# Antibody design against a Paenibacillaceae polymer-forming cytoskeletal protein

The target is a polymer-forming cytoskeletal protein from Paenibacillaceae, possibly a single domain of it. The site spans aspartate-bearing strands and their glycine-rich loops.

Target sequence: MNTIIINGQRITVSGNNVSIVGNCVMVDGQTVTSGLSGTVHVQFEGDLSSLRTDGNVTVHGNVHGNVDAGGSVTCEQVGQNVDAGGSVACNDVQGNVDAGGSVRCGNIQGNIDAGGSIRHQ

Starting antibody Fv: VH: QVQLQQSGAELARPGASVKLSCKATGYTFTYYPIQWVKQRPGQGMEWIGAINPEEGSTRYTQKFKGKATLTADKSSSTAFMQLRSLASEDSAVYYCARLLVRGRRWVIDYWGQGTTLTVSS VL: QAVVTQESALTTSPGETVTLTCRSSTGAITEDNRANWVQEKPDHLFTGLIGGTNKRIPGVPARFSGSLIGDKAALTITGAQTEDEAIYFCALRYDGDWVFGGGTKLTVL

Modelled complex:
């Protein structure tokens, strides 16, 4: 069991794969909160395995798998790919970064495709 | 029902500036970059550039750097393109269009109806 | 820099299958070029059809399909209809920029 914080709300969960569909947050397929709007802020005790959202997301932590967002992504380390309809701001990314907007990251091991400016180490 | 509603026809003199608008309805404006495209009568289309409404980041093709300025207003869900130092070559129909980025799928899905700009003395 | 080339005009008949092509001056088109197809009808009515090479936009009739054929991107209309008479543009992505082709005028007789 782990603690996840979604927009300041503390929730006990047993998984680490986050999906945000419409205004609902699911963890490992189980709805844990709803009624969200705007950028969703996620803080998880440990690393997330994956993150998928229709909207904008800020993760206060790492994701060791993929991050897929319809909007913008802010995150720390990402172990696989980042795909965003908006901008991407992350530390290191081990896979590719595809963004509709700008990219500001640390090291990116894969390829970068951005609609805006690119800044990385 | 996604809709991009563009401002009405413009008539301008050489050397003037004009600001065209593109109001988005039916979706979350900040999640999708807005593309701007120029079409002259009887000719193909030229991509001008794009704006990410979330953070205001922009990209321009080299030909339009210094000519076009893209901005967005989140509160009104409206994208703008300002064209400066107008010349007869700027007479065209200008379109805004929405870009969906989801994974490796990059789709220009919805188009505005176009704004006709006529530059004459 | 990059030039995207399309047939200037094609003619087909109702019920026939027609394929429009899109060629890149830089080499073979791949999935990284994110090929898009857009239809222009009279009075500057633009409708997106296909993006990401083969992804049909919701509401677009199933007779429209996208693919890569050899070095080119292709739009195939299976069972063309008179309402498909239009100009079709291909757009390719290069390093964050989009480049449009000159458009193909499709006549359906």
């Amino acid at each position: 069991m782990n603690t996840i914080i979604i927009n300041g709300q503390r929730i006990t969960v047993s998984g680490n794969n986050v999906s945000i569909v419409g205004n609902c947050v699911m963890v490992d397929g189980q709805t844990v909160t709803s009624g969200l709007s705007g950028t969703v802020h996620v803080q998880f005790e440990g690393d997330l395995s994956s993150l998928r959202t229709d909207g904008n997301v800020t993760v206060h932590g790492n994701v060791h798998g993929n991050v897929d967002a319809g909007g913008s992504v802010t995150c720390e380390q990402v172990g696989q790919n980042v795909d965003a309809g908006g901008s991407v701001a992350c530390n290191d990314v081990q896979g590719n970064v595809d963004a509709g907007g700008s990219v500001r990251c640390g090291n990116i091991q894969g390829n970068i495709d951005a609609g805006g400016s690119i800044r990385h180490q | 029902q996604v809709q991009l509603q563009q401002s009405g026809a413009e008539l301008a003199r050489p050397g003037a500036s004009v600001k065209l608008s593109c109001k988005a309805t039916g979706y979350t404006f900040t999640y999708y970059p807005i593309q701007w495209v120029k079409q002259r009568p009887g000719q193909g289309m030229e991509w001008i550039g794009a704006i990410n409404p979330e953070e205001g980041s922009t990209r321009y093709t080299q030909k339009f750097k210094g000519k076009a300025t893209l901005t967005a207003d989140k509160s009104s869900s409206t994208a703008f393109m300002q064209l400066r130092s107008l010349a007869s070559e700027d007479s065209a129909v200008y379109y805004c269009a929405r870009l969906l980025v989801r994974g490796r799928r990059w789709v220009i899905d919805y188009w505005g109806q176009g704004t006709t700009l006529t530059v004459s003395s | 820099q990059a030039v995207v080339t399309q047939e200037s005009a094609l003619t087909t008949s109702p019920g026939e299958t027609v394929t429009l092509t899109c060629r890149s001056s830089t080499g073979a088109i791949t999935e990284d070029n994110r090929a898009n197809w857009v239809q222009e009808k009279p009075d500057h009515l633009f409708t997106g059809l296909i993006g990401g090479t083969n992804k049909r936009i919701p509401g677009v009739p199933a007779r429209f399909s996208g693919s890569l054929i050899g070095d080119k991107a292709a739009l195939t209309i299976t069972g063309a209809q008179t309402e498909d008479e239009a100009i079709y543009f291909c757009a390719l992505r290069y390093d964050g920029d989009w480049v449009f082709g000159g458009g193909t005028k499709l006549t359906v007789l």

All structures and outcomes here are computed predictions, untested by experiment. Binder residues carry H: (heavy chain) or L: (light chain), target residues have no prefix, and numbering is sequential along each chain. Each candidate is made from, and compared with, the baseline, the best design so far.

## H:Arg102→His

H:Arg102→His lowers predicted affinity. The arginine, in CDR-H3, forms a salt bridge with Asp54, while the histidine candidate has no reliable modelled pose. Histidine is shorter and mostly neutral, so it probably cannot sustain the pairing. The baseline stays.

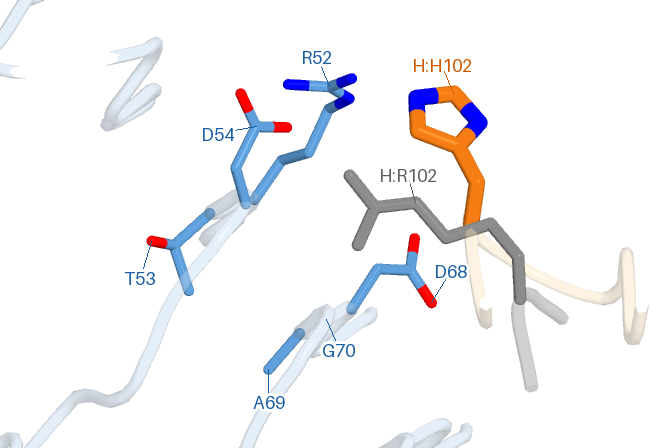
H:Arg102→His with Arg52, Asp54 and Asp68, showing the old side chain in gray, the new one in orange and target residues in blue. These views use one predicted model apiece and draw its polar contacts as dashes; a bond that most other predictions lack is treated as absent in the text.

## H:Tyr31→Gln

The H:Tyr31→Gln variant is expected to lose affinity for the target. This CDR-H1 tyrosine lies against Asp54, Gly55 and Asn56. With glutamine, the binder's placement becomes uncertain. A flat ring may cover this exposed stretch of loop better than a flexible amide does. Tyrosine is retained.

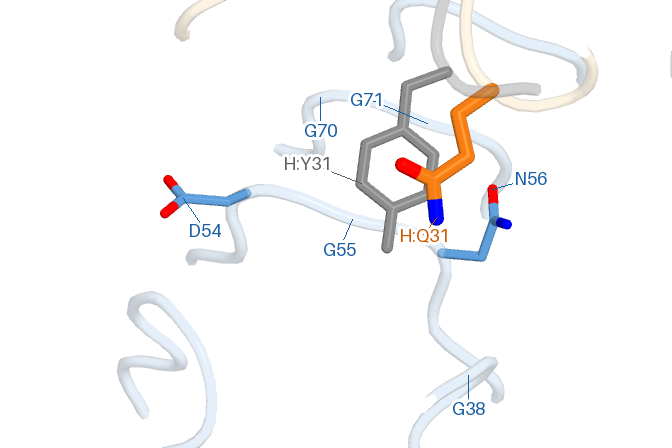
H:Tyr31→Gln with Asp54, Gly55 and Asn56.

## L:Gly96→Arg

If the binder acquires L:Gly96→Arg, the complex is predicted to be more stable. The CDR-L3 glycine only grazes Asp113 and Ala114, whereas arginine hydrogen-bonds to the Gly116 backbone and rests against Ile118. Its reach probably helps, extending the interface with both a polar tip and a nonpolar stem.

Elsewhere, H:Glu54 gains a hydrogen bond to Ser72, H:Glu55 gains one to the Ser102 backbone, and L:Arg93 settles against Asp113. H:Pro33, H:Arg59 and H:Trp106 lose contact with Gly85, Gly115 and Gly100, respectively. This candidate becomes the baseline.

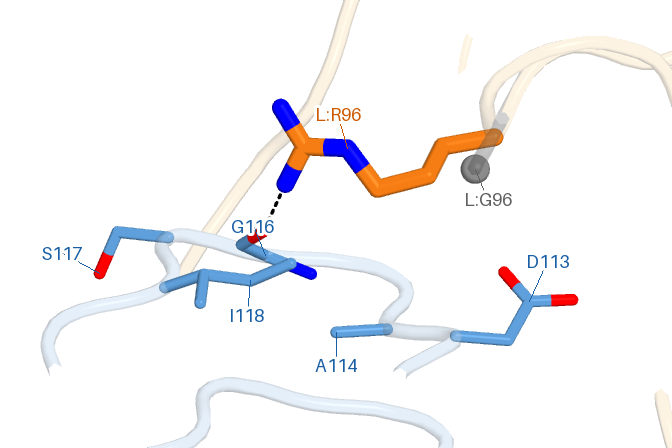
L:Gly96→Arg with Asp113, Ala114, Gly116 and Ile118.

## H:Arg102→Leu

With H:Arg102→Leu, the modelled complex seems far more loosely bound. In the current baseline, the arginine pairs with both Asp54 and Asp68 and lies along Ala69 and Gly70, despite the like charge of Arg52 nearby. Leucine yields no dependable pose. Together with the histidine result, this suggests that the aspartates call for a long, positively charged side chain. Arginine stays.

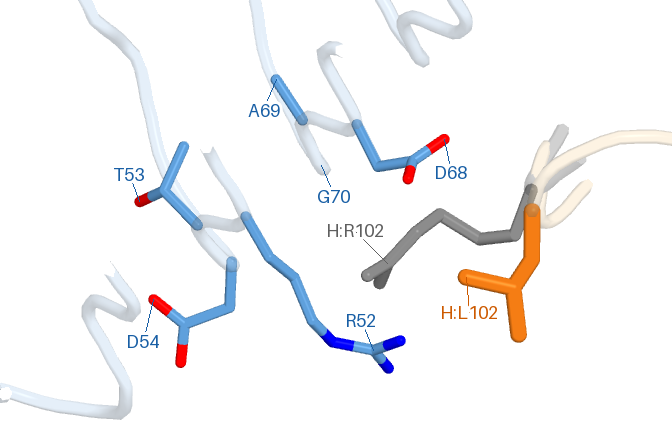
H:Arg102→Leu with Arg52, Asp54, Asp68, Ala69 and Gly70.

## H:Pro33→Val and L:Arg34→Tyr

For predicted binding, H:Pro33→Val with L:Arg34→Tyr is very harmful. The CDR-H1 proline sits against Gly100, and the CDR-L1 arginine forms salt bridges with Asp98 and Asp113. The candidate cannot be placed with confidence. Tyrosine removes a charge shared by two aspartates, and branched valine may crowd the glycine loop, but the two effects cannot be separated. Neither substitution is kept.

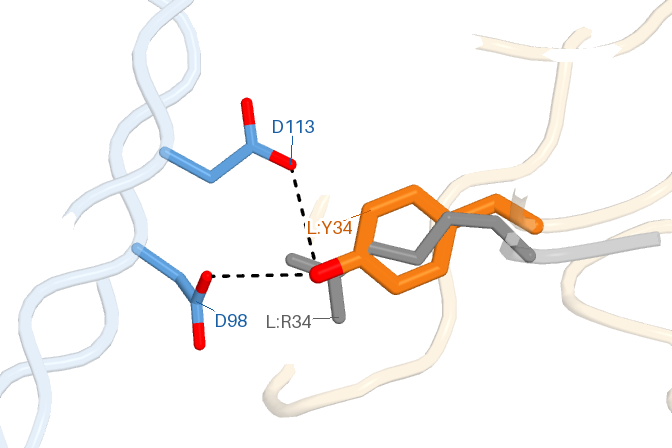
L:Arg34→Tyr with Asp98 and Asp113.

## H:Glu54→Gly

H:Glu54→Gly leaves predicted affinity about unchanged. The CDR-H2 glutamate hydrogen-bonds to Ser72, while glycine makes no lasting contact. H:Tyr31 also loses touch with Asp54, and H:Arg104 gains a salt bridge with Asp98. The serine bond may be worth little, or the new bridge may offset its loss. The baseline keeps glutamate.

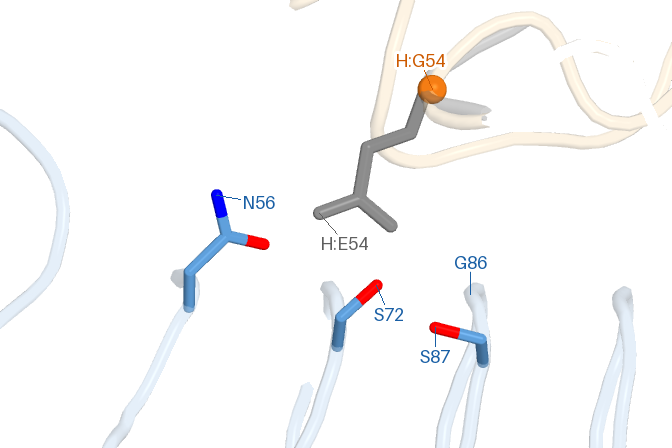
H:Glu54→Gly with Asn56, Ser72 and Ser87.

## L:Arg93→Met

The L:Arg93→Met variant is predicted to lose much of its affinity. This CDR-L3 arginine lies against Asp113, forms a salt bridge with it and hydrogen-bonds to the Ala114 backbone. Methionine gives no trustworthy pose. It is also long and flexible, which suggests that the charged, hydrogen-bonding tip is what matters. The baseline is unchanged.

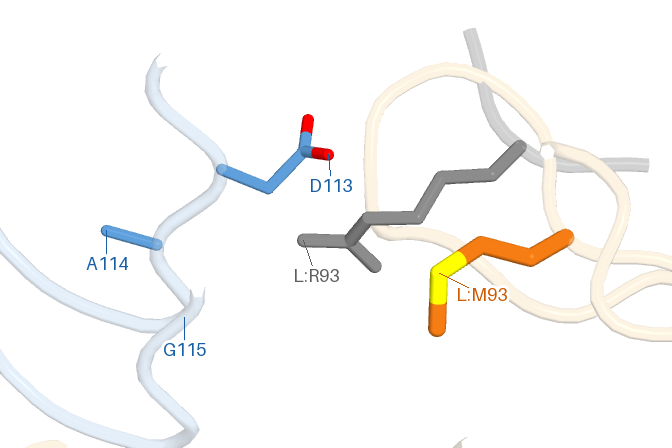
L:Arg93→Met with Asp113, Ala114 and Gly115.

## H:Pro33→Ala

Once the binder carries H:Pro33→Ala, the computed complex is much more stable. Proline presses against Gly100, whereas alanine only brushes Gly85 and Gly100. The new bonds appear in CDR-H3: H:Arg102 hydrogen-bonds to the Thr53 backbone, and the backbones of H:Gly103 and H:Arg104 bond to Asp68 and Asp83, respectively. H:Tyr31 loses its contact with Asp54.

A smaller, less constrained residue probably lets the neighboring loop seat more closely. The earlier valine candidate is compatible with this reading, although its second substitution prevents a direct comparison. Alanine joins the baseline.

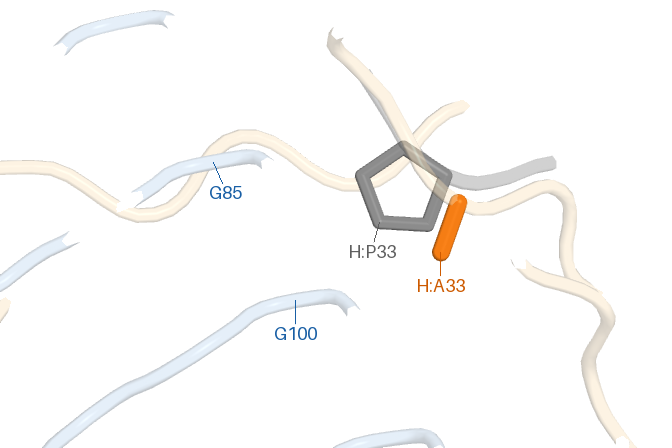
H:Pro33→Ala with Gly85 and Gly100.

## H:Phe29→Tyr and H:Trp106→His

With H:Phe29→Tyr and H:Trp106→His, the modelled complex seems more tightly bound. Position 29 in CDR-H1 has no persistent target contact with either ring. In CDR-H3, the tryptophan hydrogen-bonds to Asp98 and covers Asp98, Ala99, Asp113 and Ala114. Histidine keeps the hydrogen bond but rests only on Asp113.

H:Asn52 now meets Gly100, H:Val101 meets Ala99, and H:Glu54 bonds to the Ser87 backbone. H:Arg104 loses its packing against Asp83 and Asp98, and L:Arg93 loses its bond to Ala114. A smaller, more polar ring may suit this acidic patch, but neither substitution is tested alone, so the credit belongs to the pair. Both are carried forward.

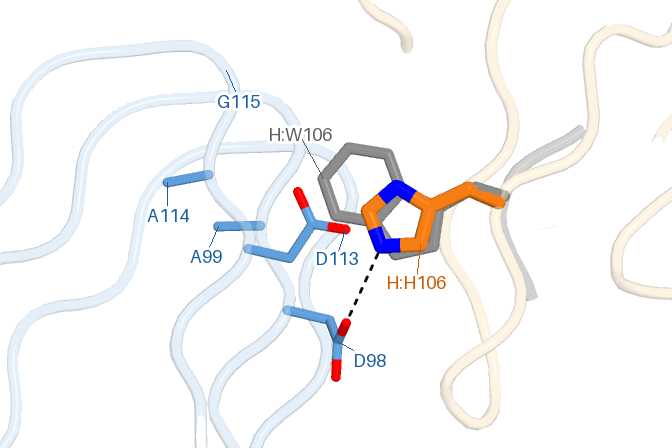
H:Trp106→His with Asp98, Ala99, Asp113 and Ala114.

## H:Val101→Thr

For predicted binding, H:Val101→Thr is strongly detrimental. This CDR-H3 valine nestles against Ala84, Asp98 and Ala99, and the threonine candidate has no well-defined pose. Threonine has nearly the same shape but exchanges a methyl for a hydroxyl, so the likely cost is burying a polar group against the alanines. Valine remains.

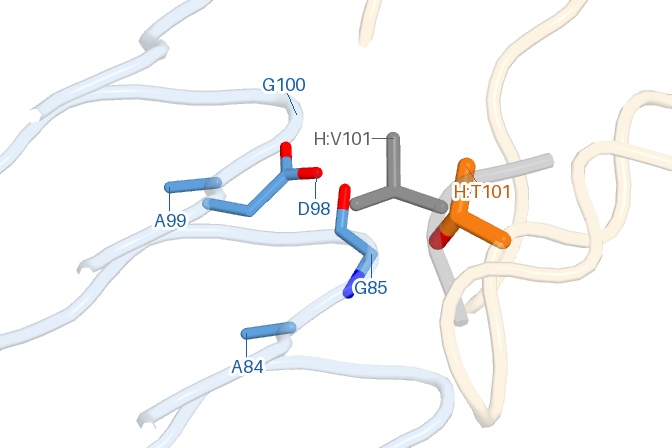
H:Val101→Thr with Ala84, Asp98 and Ala99.

## H:Tyr31→Phe and H:Asn52→Arg

Combining H:Tyr31→Phe with H:Asn52→Arg sharply lowers predicted affinity. The tyrosine now covers Gly55, Gly70 and Gly71, while the CDR-H2 asparagine hydrogen-bonds to the Gly85 backbone and lies against Gly100 and Gly101. No convincing pose emerges for the candidate. Arginine may be too large for this close approach to the backbone, or the tyrosine hydroxyl may matter, and the pair cannot distinguish these causes. Both substitutions are dropped.

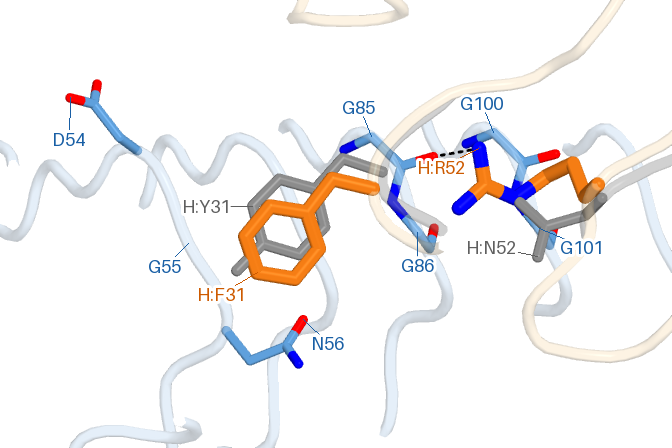
H:Tyr31→Phe and H:Asn52→Arg with Gly55, Gly85, Gly100 and Gly101.

## H:Arg104→Phe

The H:Arg104→Phe variant is expected to lose a great deal of affinity. The CDR-H3 arginine forms a salt bridge with Asp98, touches Asn96 and bonds to Asp83 through its backbone. Phenylalanine keeps the backbone bond and spreads over Asn81, Asp83, Asn96 and Asp98.

H:Glu55 and H:Gly103 gain hydrogen bonds to Ser87 and Asp83, respectively. Meanwhile H:Asn52 loses Gly100, H:Val101 loses Asp98, and H:Glu54 loses its bond to the Ser87 backbone. Broader nonpolar coverage apparently cannot replace charge pairing on such a polar surface. The baseline stands.

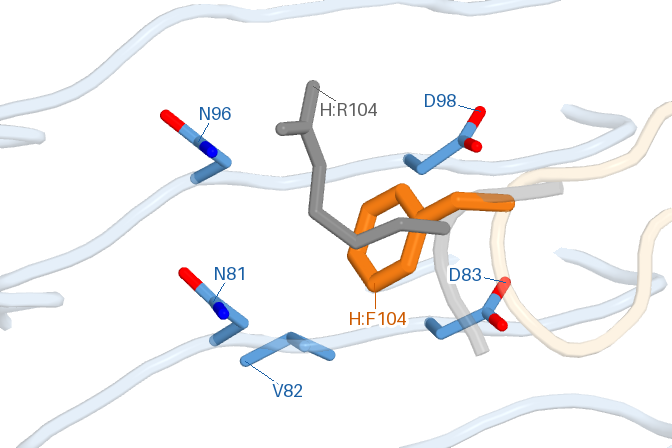
H:Arg104→Phe with Asn81, Asp83, Asn96 and Asp98.

## H:Thr58→Pro

Given H:Thr58→Pro, the complex is predicted to be about as stable as before. The CDR-H2 threonine only skims Gly115, and proline makes no consistent contact. H:Arg59 picks up a contact with Gly115, while H:Asn52 loses one with Gly100. The position seems peripheral enough to tolerate proline, but the substitution is not adopted.

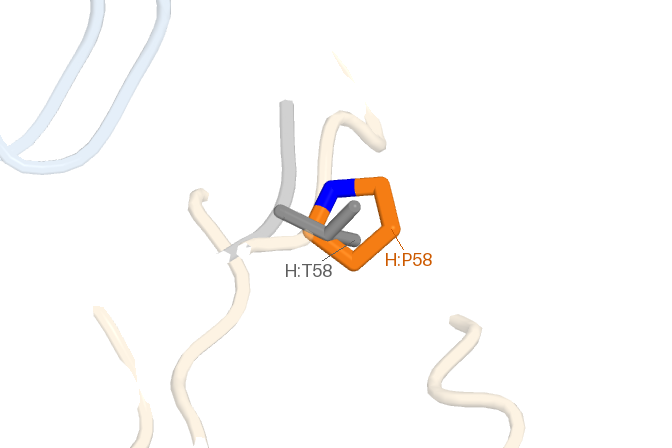
H:Thr58→Pro, with no target residue close enough to be drawn.

## H:Arg104→Asp

With H:Arg104→Asp, the modelled complex seems much more loosely bound. Aspartate keeps none of the arginine's contacts with Asp83, Asn96 and Asp98. H:His106 also shifts its hydrogen bond from Asp98 to Asp113 and leans on Asp98 instead. Repulsion from the target's aspartates is plausible, though the phenylalanine result suggests that losing the positive charge is already costly. The baseline keeps arginine.

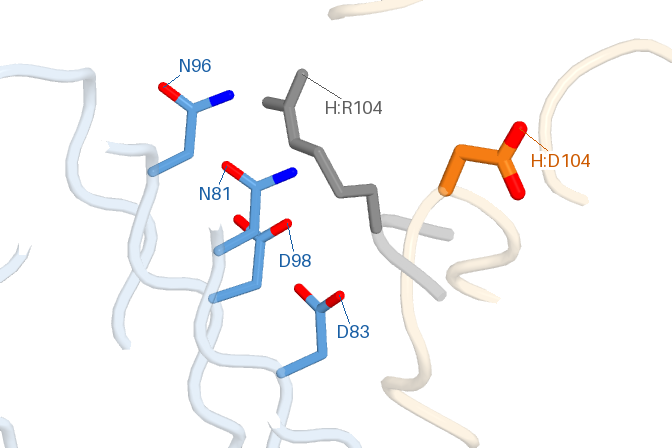
H:Arg104→Asp with Asp83, Asn96 and Asp98.

## The best design

The best design carries L:Gly96→Arg, H:Pro33→Ala, H:Phe29→Tyr and H:Trp106→His. It is predicted to bind far better than the starting antibody, and its interface is modelled with confidence.

Final sequences: VH: QVQLQQSGAELARPGASVKLSCKATGYTYTYYAIQWVKQRPGQGMEWIGAINPEEGSTRYTQKFKGKATLTADKSSSTAFMQLRSLASEDSAVYYCARLLVRGRRHVIDYWGQGTTLTVSS VL: QAVVTQESALTTSPGETVTLTCRSSTGAITEDNRANWVQEKPDHLFTGLIGGTNKRIPGVPARFSGSLIGDKAALTITGAQTEDEAIYFCALRYDRDWVFGGGTKLTVL

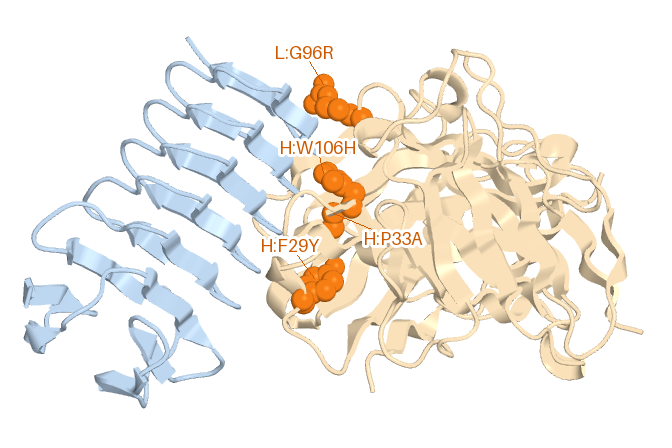
The whole final complex, with the target in pale blue, the binder in pale orange and the side chains that differ from the start as orange spheres.

## What this target wants

The predictions favor arginines facing the target's aspartates: H:Arg102 at Asp54 and Asp68, H:Arg104 at Asp98, and L:Arg93 at Asp113. L:Arg34 bridges Asp98 and Asp113, though it is only replaced as part of a pair. L:Arg96 adds reach toward Gly116 and Ile118.

Between these charges, the predictions favor a close fit: nonpolar H:Val101 against Ala84 and Ala99, the H:Tyr31 ring over the glycine loops, and a small H:Ala33, which appears to let CDR-H3 bond through its backbone to Asp68 and Asp83. H:His106 beside Asp98 and Asp113 is supported only together with H:Tyr29. H:Glu54 and H:Thr58 each tolerate the one substitution tried.

The changes to avoid, on these predictions, are neutral or acidic replacements for the salt-bridging arginines, a polar group at H:101 and loss of the ring at H:31. More tentatively, bulk at H:52 is unfavorable, since even an arginine may not help where the binder meets glycine backbone.